The target is a cyclin N-terminal domain-containing protein from Mucoromycotina.

Target sequence: MFATVSSKSPEALLSFTTNTATTLLPINNNNRRKMYNKYRYNNRQLPPLNEFIANVFKRSKLSPCVCLVSLIYLQRLKSCLPSHACGQVDTPYRLFLAAILTASKFLSETGTCLTSQAMVVMTDYAYSSKDINMMERSFLGLIKYNLFVNVEAIKDYLAIHGKVLEMDLIEEI

Starting minibinder: SEEELLKEARKIFFELLIYGGGKDKEKMKKSVEELLKKLENSKENSEEIEEAKEMAREFLEYLS

Predicted complex (target, then binder):
């Protein structure tokens, strides 16, 4: 039976999500310098990751359960990664967007889930619809057989991370 | 083998996720083209192989 999740601290959820996306992959030092020194007319300049994620959470009004499932997806992705994998400066943003979009669609019952077009607006046009579609499809190709999240997966994740997240499982019969 | 081929596909899909083709777009395009050729020549016709073919074709369009 799928259960409800409570979040007592939006700030704790934001901080944990930011850290999870940031630390998933090491980033090459050369890529850090490239990102810092580049500004684009089309808003490719990205705000700090915590602000980026906060804006998405605020604008999307996603439930704590969608956010939690996205974190479980990132954990599962980490176990699929090549041992030498490195990211680039915007990799944490890509990983977050792919995970949250996939989680939104997995948990959607009514069709009121995030779309690629909505994500373009929510990210202040930092990514195009084609970019976001590519993120989602690559992510699905990597974890597609491991998309199912049941109550046991939520319990296991919260047993380890629930105190830091300030999240609790609220089971319904 | 099907498992080896799908593992190769996942490596390419991962690089597309984290780099978006920007690391070396032309090299990535060639890698996807070679993957698609291997998938099309495979004796395997599983659902997983067919999905990998579809994704590879889609990614080539993105990389164009």
């Amino acid at each position: 039976m799928f259960a409800t999740v409570s979040s007592k601290s939006p700030e704790a959820l934001l901080s944990f999500t930011t850290n999870t996306a940031t630390t998933l992959l090491p980033i090459n030092n050369n890529n850090r310098r490239k990102m810092y020194n580049k500004y684009r007319y089309n808003n490719r300049q990205l705000p700090p990751l915590n602000e980026f994620i906060a804006n998405v959470f605020k604008r999307s009004k996603l439930s704590p359960c969608v956010c939690l499932v996205s974190l479980i997806y990132l954990q599962r992705l980490k176990s699929c990664l090549p041992s030498h994998a490195c990211g680039q400066v915007d990799t944490p943003y890509r990983l977050f967007l792919a995970a949250i979009l996939t989680a939104s669609k997995f948990l959607s019952e009514t069709g009121t889930c995030l779309t690629s077009q909505a994500m373009v607006v929510m990210t202040d046009y930092a990514y195009s619809s084609k970019d976001i579609n590519m993120m989602e499809r690559s992510f699905l190709g990597l974890i597609k057989y491991n998309l199912f999240v049941n109550v046991e997966a939520i319990k296991d994740y919260l047993a380890i991370h629930g105190k830091v997240l300030e999240m609790d499982l609220i089971e319904e019969i | 083998s099907e498992e080896e081929l799908l593992k190769e596909a996942r490596k390419i899909f991962f690089e597309l996720l984290i780099y978006g083709g920007g690391k070396d777009k032309e090299k990535m395009k060639k890698s996807v083209e070679e993957l698609l050729k291997k998938l099309e020549n495979s004796k395997e016709n599983s659902e997983e192989i067919e999905e990998a073919k579809e994704m590879a074709r889609e990614f080539l369009e993105y990389l164009s």

Every structure and every effect on binding below comes from a computer model's assessment of the complex, not from measurement.

## Mutant 1: F13I

F13I, in the binder's first helix, increases predicted affinity. The phenylalanine lies against target G141 and L142, whereas isoleucine keeps L142 and trades G141 for S138. Binder L17 also picks up target L77. The smaller side chain may let this helix settle more closely against the target. This mutant becomes the reference, the design that new mutations are made on and compared with.

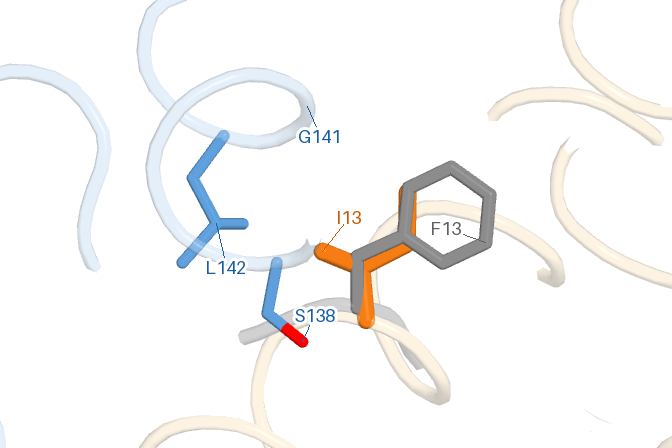
F13I with target S138, G141 and L142, showing the old side chain in gray, the new one in orange and target residues in blue. These views use one predicted model apiece and draw its polar contacts as dashes; the discussion ignores those that don't recur across predictions.

## Mutant 2: L17I

Predicted affinity decreases sharply with L17I, one turn along the same helix. Leucine fills a mostly hydrophobic pocket formed by target L77, L95, M135, S138, F139 and L142. Isoleucine loses L77 and M135, and a new contact between binder R10 and target K144 does not compensate. The two residues are isomers, so shape is the likely issue: isoleucine branches nearer the backbone and fills the far end of the pocket less well. L17 stays.

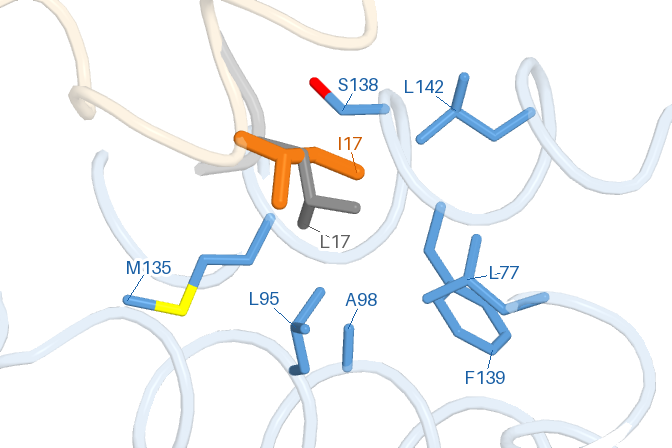
L17I among target L77, L95, A98, M135, S138, F139 and L142.

## Mutant 3: F14Y

F14Y, also in the first helix, leaves predicted affinity about the same. Both rings rest against target L81, P82, A85 and L142. The added hydroxyl finds no hydrogen-bonding partner on the target, which suggests that the ring does the work in either case. The reference keeps F14.

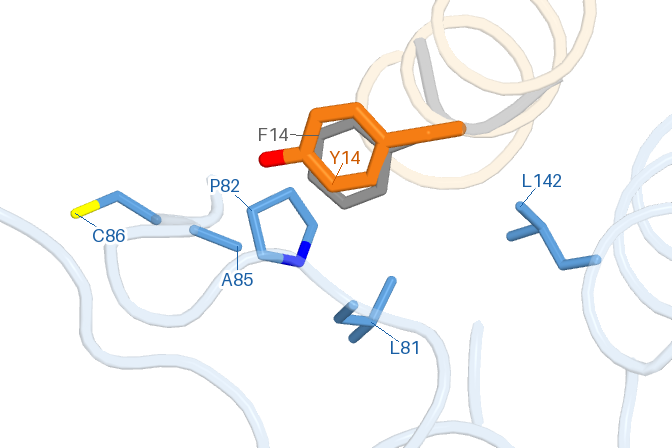
F14Y beside target L81, P82, A85, C86 and L142.

## Mutant 4: L17V

With L17V, there is a large decrease in predicted affinity. Valine holds on to target S138 and L142 but no longer reaches L77, L95, M135 or F139. Binder Y62 gains a backbone hydrogen bond to target K130, without rescuing the design. Valine branches early like isoleucine and is shorter still, so it probably leaves much of the pocket empty. Leucine is retained.

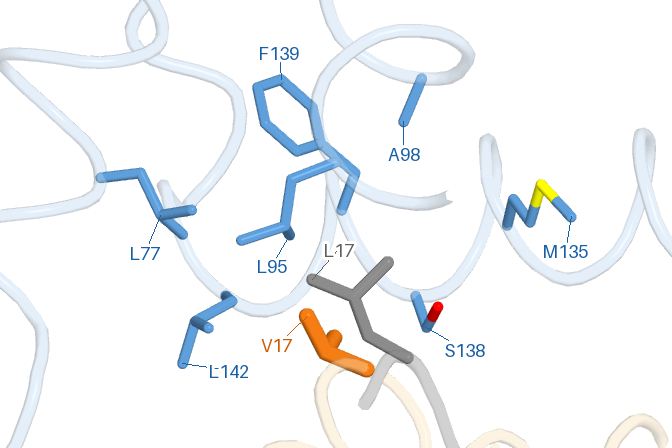
L17V with target L77, L95, A98, M135, S138, F139 and L142.

## Mutant 5: G20S

G20S, in the loop after the binder's first helix, increases predicted affinity. Glycine only grazes target R94, while serine hydrogen-bonds to target Q88 and D90. A small hydroxyl is a natural partner for that amide and carboxylate.

The surrounding contacts shift too. Binder Y19 exchanges its hydrogen bond to the target C86 backbone for one from its own backbone to R94, and binder R10 now leans on L142 and K144. Binder I18 loses its contact with L25 and its backbone hydrogen bond to T91. The gain may therefore reflect both the serine's bonds and this rearrangement. G20S joins F13I in the reference.

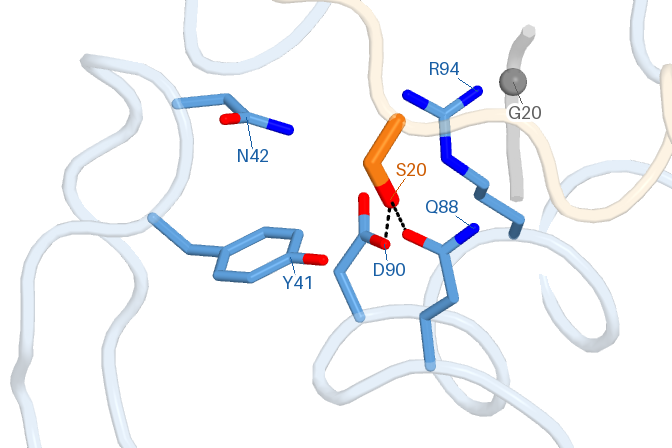
G20S near target Y41, N42, Q88, D90 and R94, with the old binder superimposed on the new pose.

## Mutant 6: R10E

Reversing a charge in the first helix with R10E makes no real difference to predicted affinity. Arginine hydrogen-bonds to the backbone of target L142 and lies along L142 and K144, though this puts it close to the lysine's positive charge. Glutamate gives up that arrangement for a salt bridge with K144. The gain and loss plausibly cancel, and R10 remains.

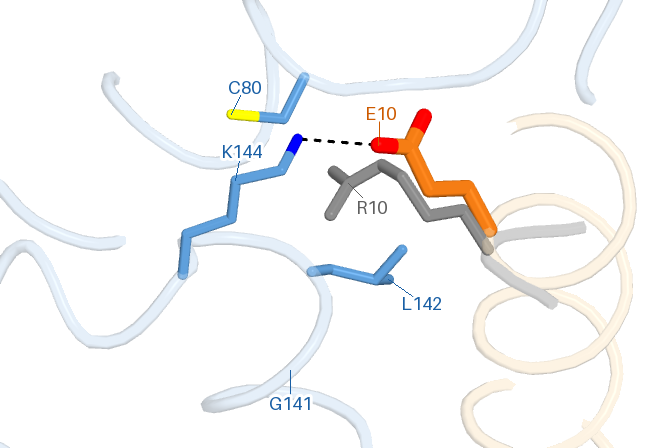
R10E next to target C80, G141, L142 and K144.

## Mutant 7: S20N

Predicted affinity holds steady with S20N. Asparagine preserves the loop's hydrogen bonds to target Q88 and D90, and also touches and hydrogen-bonds to target Y41. The extra interaction brings no clear benefit, so satisfying Q88 and D90 may be what counts here. The reference keeps serine.

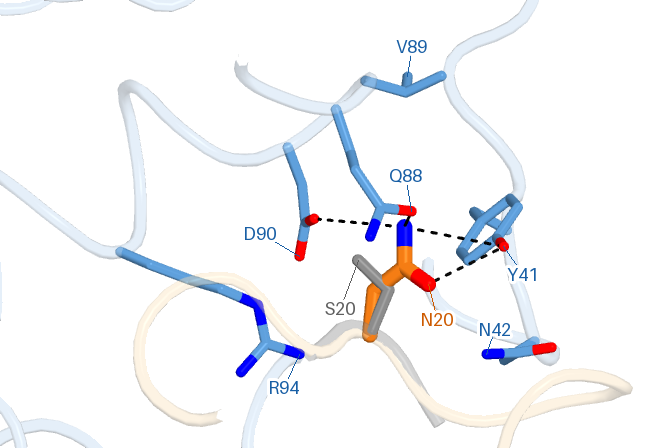
S20N with target Y41, N42, Q88, V89, D90 and R94.

## Mutant 8: L16Y

L16Y, near the end of the first helix, decreases predicted affinity. Leucine only brushes target S138, whereas tyrosine sits against target M134, so the contacts alone don't explain the drop. One possibility is that a rigid ring with a polar tip is awkward to fit here. The mutation is discarded.

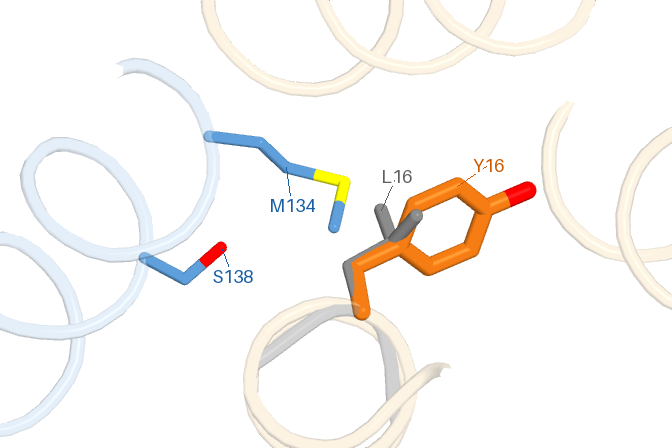
L16Y beside target M134 and S138.

## Mutant 9: L17I

L17I, this time on the reference carrying S20, again causes a large decrease in predicted affinity. As before, isoleucine keeps target L95, S138, F139 and L142 but loses L77 and M135. A new backbone hydrogen bond from binder S20 to target R44 does not make up for it. Seeing this with both versions of the loop strengthens the inference that the pocket needs leucine's shape, and L17 stays.

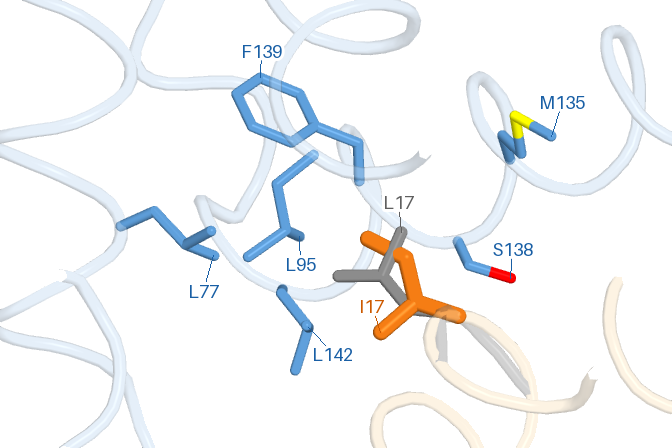
L17I among target L77, L95, M135, S138, F139 and L142.

## Mutant 10: S20I

Predicted affinity decreases with S20I. Isoleucine's side chain cannot form hydrogen bonds, so the links to target Q88 and D90 disappear, leaving only a glancing contact with R94. Serine and asparagine both make those bonds and both do better than isoleucine, which points to a preference for a polar residue at this loop position. S20 is retained.

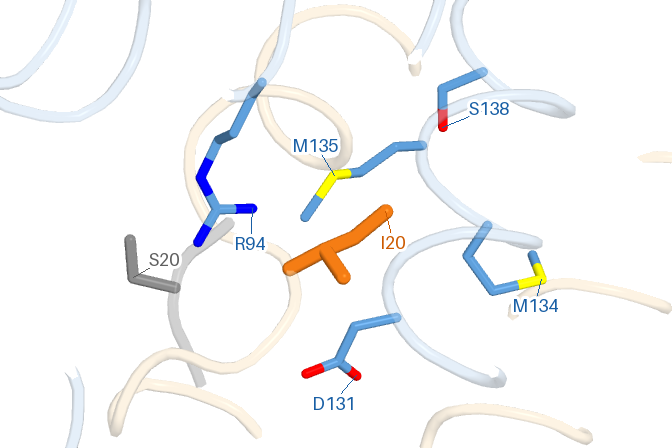
S20I with target R94, D131, M134, M135 and S138, the old binder overlaid on the new pose.

## Mutant 11: I18N

I18N, at the end of the first helix, decreases predicted affinity. Isoleucine makes a nonpolar contact with target T91. Asparagine still touches T91 and adds hydrogen bonds to it and to the target C86 backbone, but binder S20 loses its bond to Q88. Polar groups must shed water to pair up, so the new bonds may be worth too little to offset a disturbed loop and a less hydrophobic contact. The reference keeps I18.

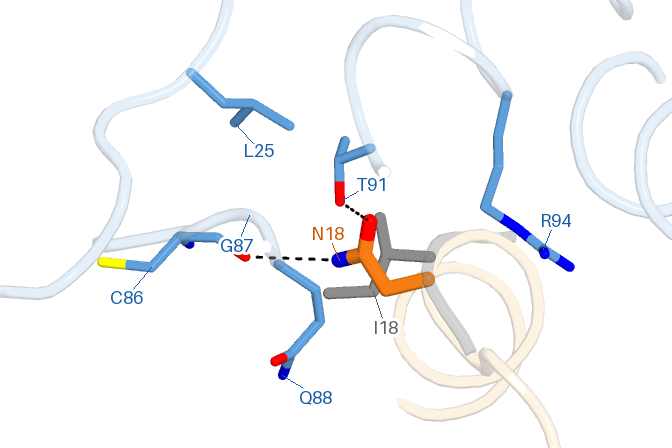
I18N near target L25, C86, G87, Q88, T91 and R94.

## Mutant 12: L16M

With L16M, predicted affinity increases. In place of leucine's faint contact with target S138, methionine nestles against target M134. Tyrosine reaches M134 too and does worse, so touching that residue is not sufficient. A nonaromatic, hydrophobic side chain probably fits beside it more comfortably. L16M is carried into the reference alongside F13I and G20S.

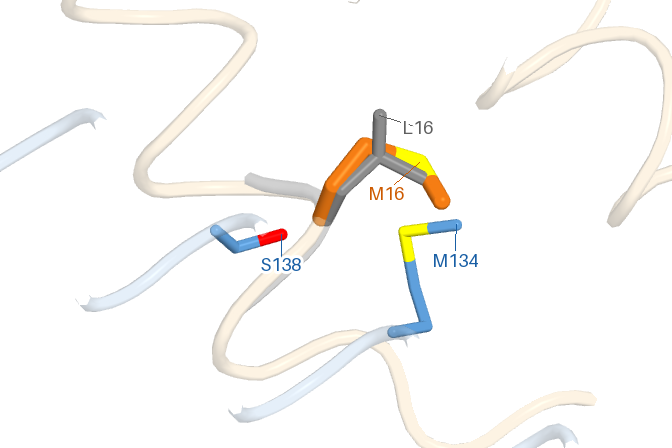
L16M beside target M134 and S138.

## Mutant 13: K11E

K11E, in the first helix, has essentially no effect on predicted affinity. Lysine hardly reaches target P82, while glutamate makes fuller contact with it. Proline offers no charge to pair with, which may be why either sign is acceptable. K11 stays.

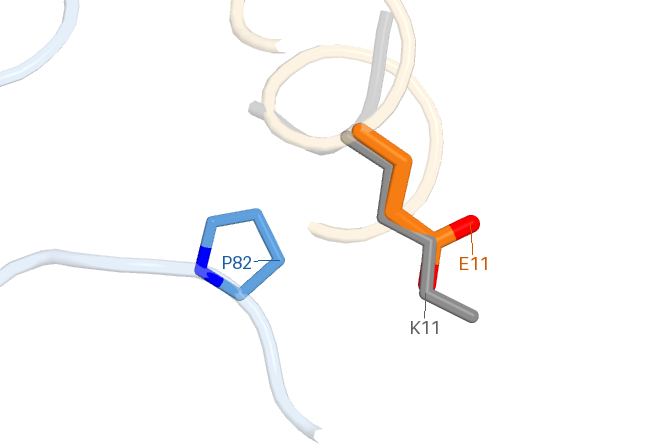
K11E next to target P82.

## Mutant 14: M28I

Predicted affinity is about unchanged by M28I, in the binder's second helix. Neither methionine nor isoleucine makes a consistent contact with the target, so this hydrophobic swap has little opportunity to affect the interface directly. It is not carried forward.

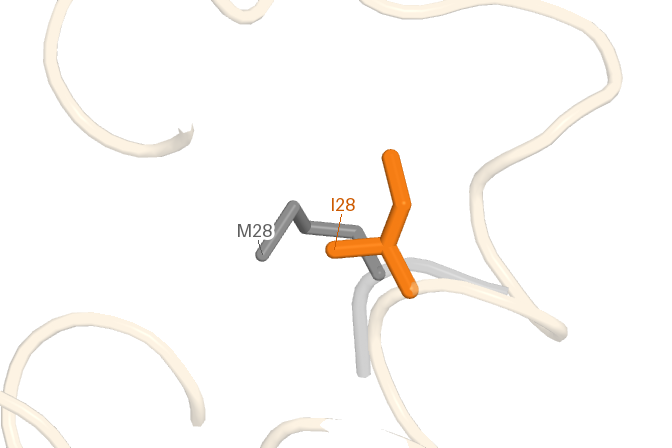
M28I, with no target residue close enough to be drawn.

## Mutant 15: E51N

E51N, in the binder's third helix, leaves predicted affinity much as it is. In the reference, glutamate forms a salt bridge with target R137, and asparagine replaces this with a hydrogen bond to the same residue. A neutral polar partner seems sufficient, perhaps because binder E58 also pairs with R137. The reference retains E51.

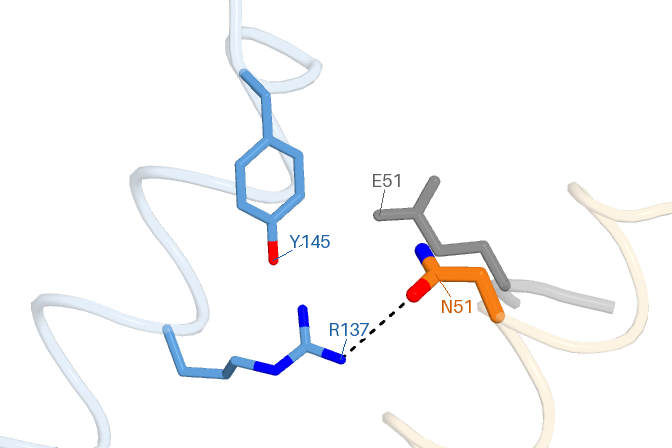
E51N with target R137 and Y145.

## Mutant 16: M16I

M16I produces no appreciable change in predicted affinity. Isoleucine lies against target M134 just as methionine does, and binder Y62 gains a backbone hydrogen bond to target K130. Across the residues tried here, the best results come from those that reach M134 without an aromatic ring, although the contacts don't show why leucine falls short of it. M16 stays.

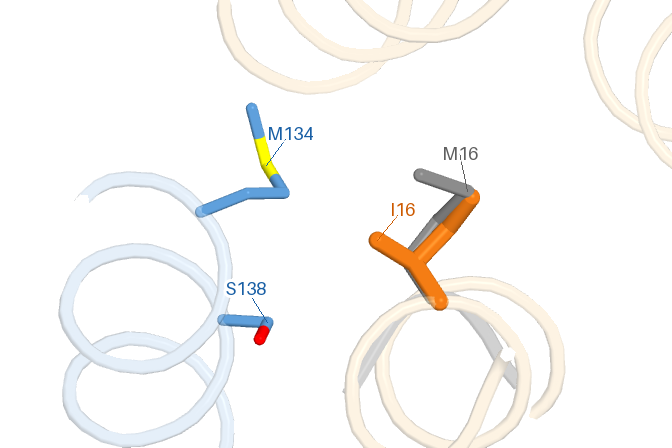
M16I beside target M134 and S138.

## The final design and the target's preferences

The best design overall is mutant 12, which combines F13I, L16M and G20S. Its predicted affinity is far higher than the starting design's, and its interface is modelled with confidence.

Final sequence: SEEELLKEARKIIFEMLIYSGGKDKEKMKKSVEELLKKLENSKENSEEIEEAKEMAREFLEYLS

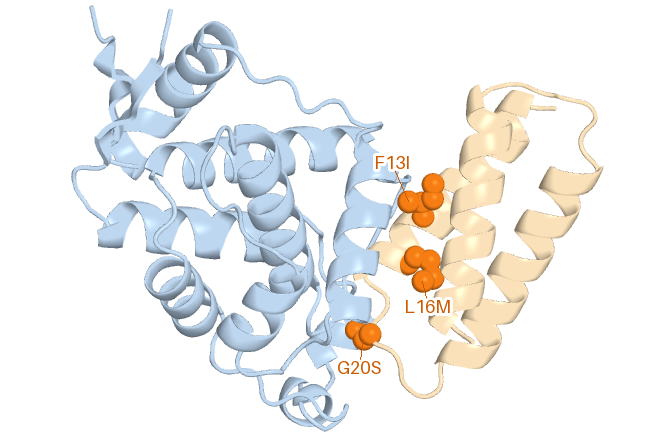
The final complex, with the target in pale blue, the binder in pale orange and side chains that differ from the start as orange spheres.

The predictions favor a hydrophobic face on the binder's first helix, centered on L17 in the pocket lined by target L95, M135, S138, F139 and L142. Around it, they favor isoleucine over phenylalanine at 13, either phenylalanine or tyrosine at 14 against target L81, P82 and A85, methionine or isoleucine at 16 against M134, and isoleucine at 18 against T91. In the loop, position 20 does best with serine or asparagine, hydrogen-bonded to target Q88 and D90.

The third helix supplies the other side of the interface. Binder M55, F59 and Y62 cover target K130, D131, M134, R137 and G141, while binder E51 and E58 pair with R137. Only E51 is varied in this helix, so the preferences of the others remain untested. Positions 10, 11, 28 and 51 tolerate the substitutions tried.

Above all, the predictions argue against isoleucine or valine at 17. They also disfavor tyrosine at 16, asparagine at 18, and a side chain at 20 that cannot hydrogen-bond.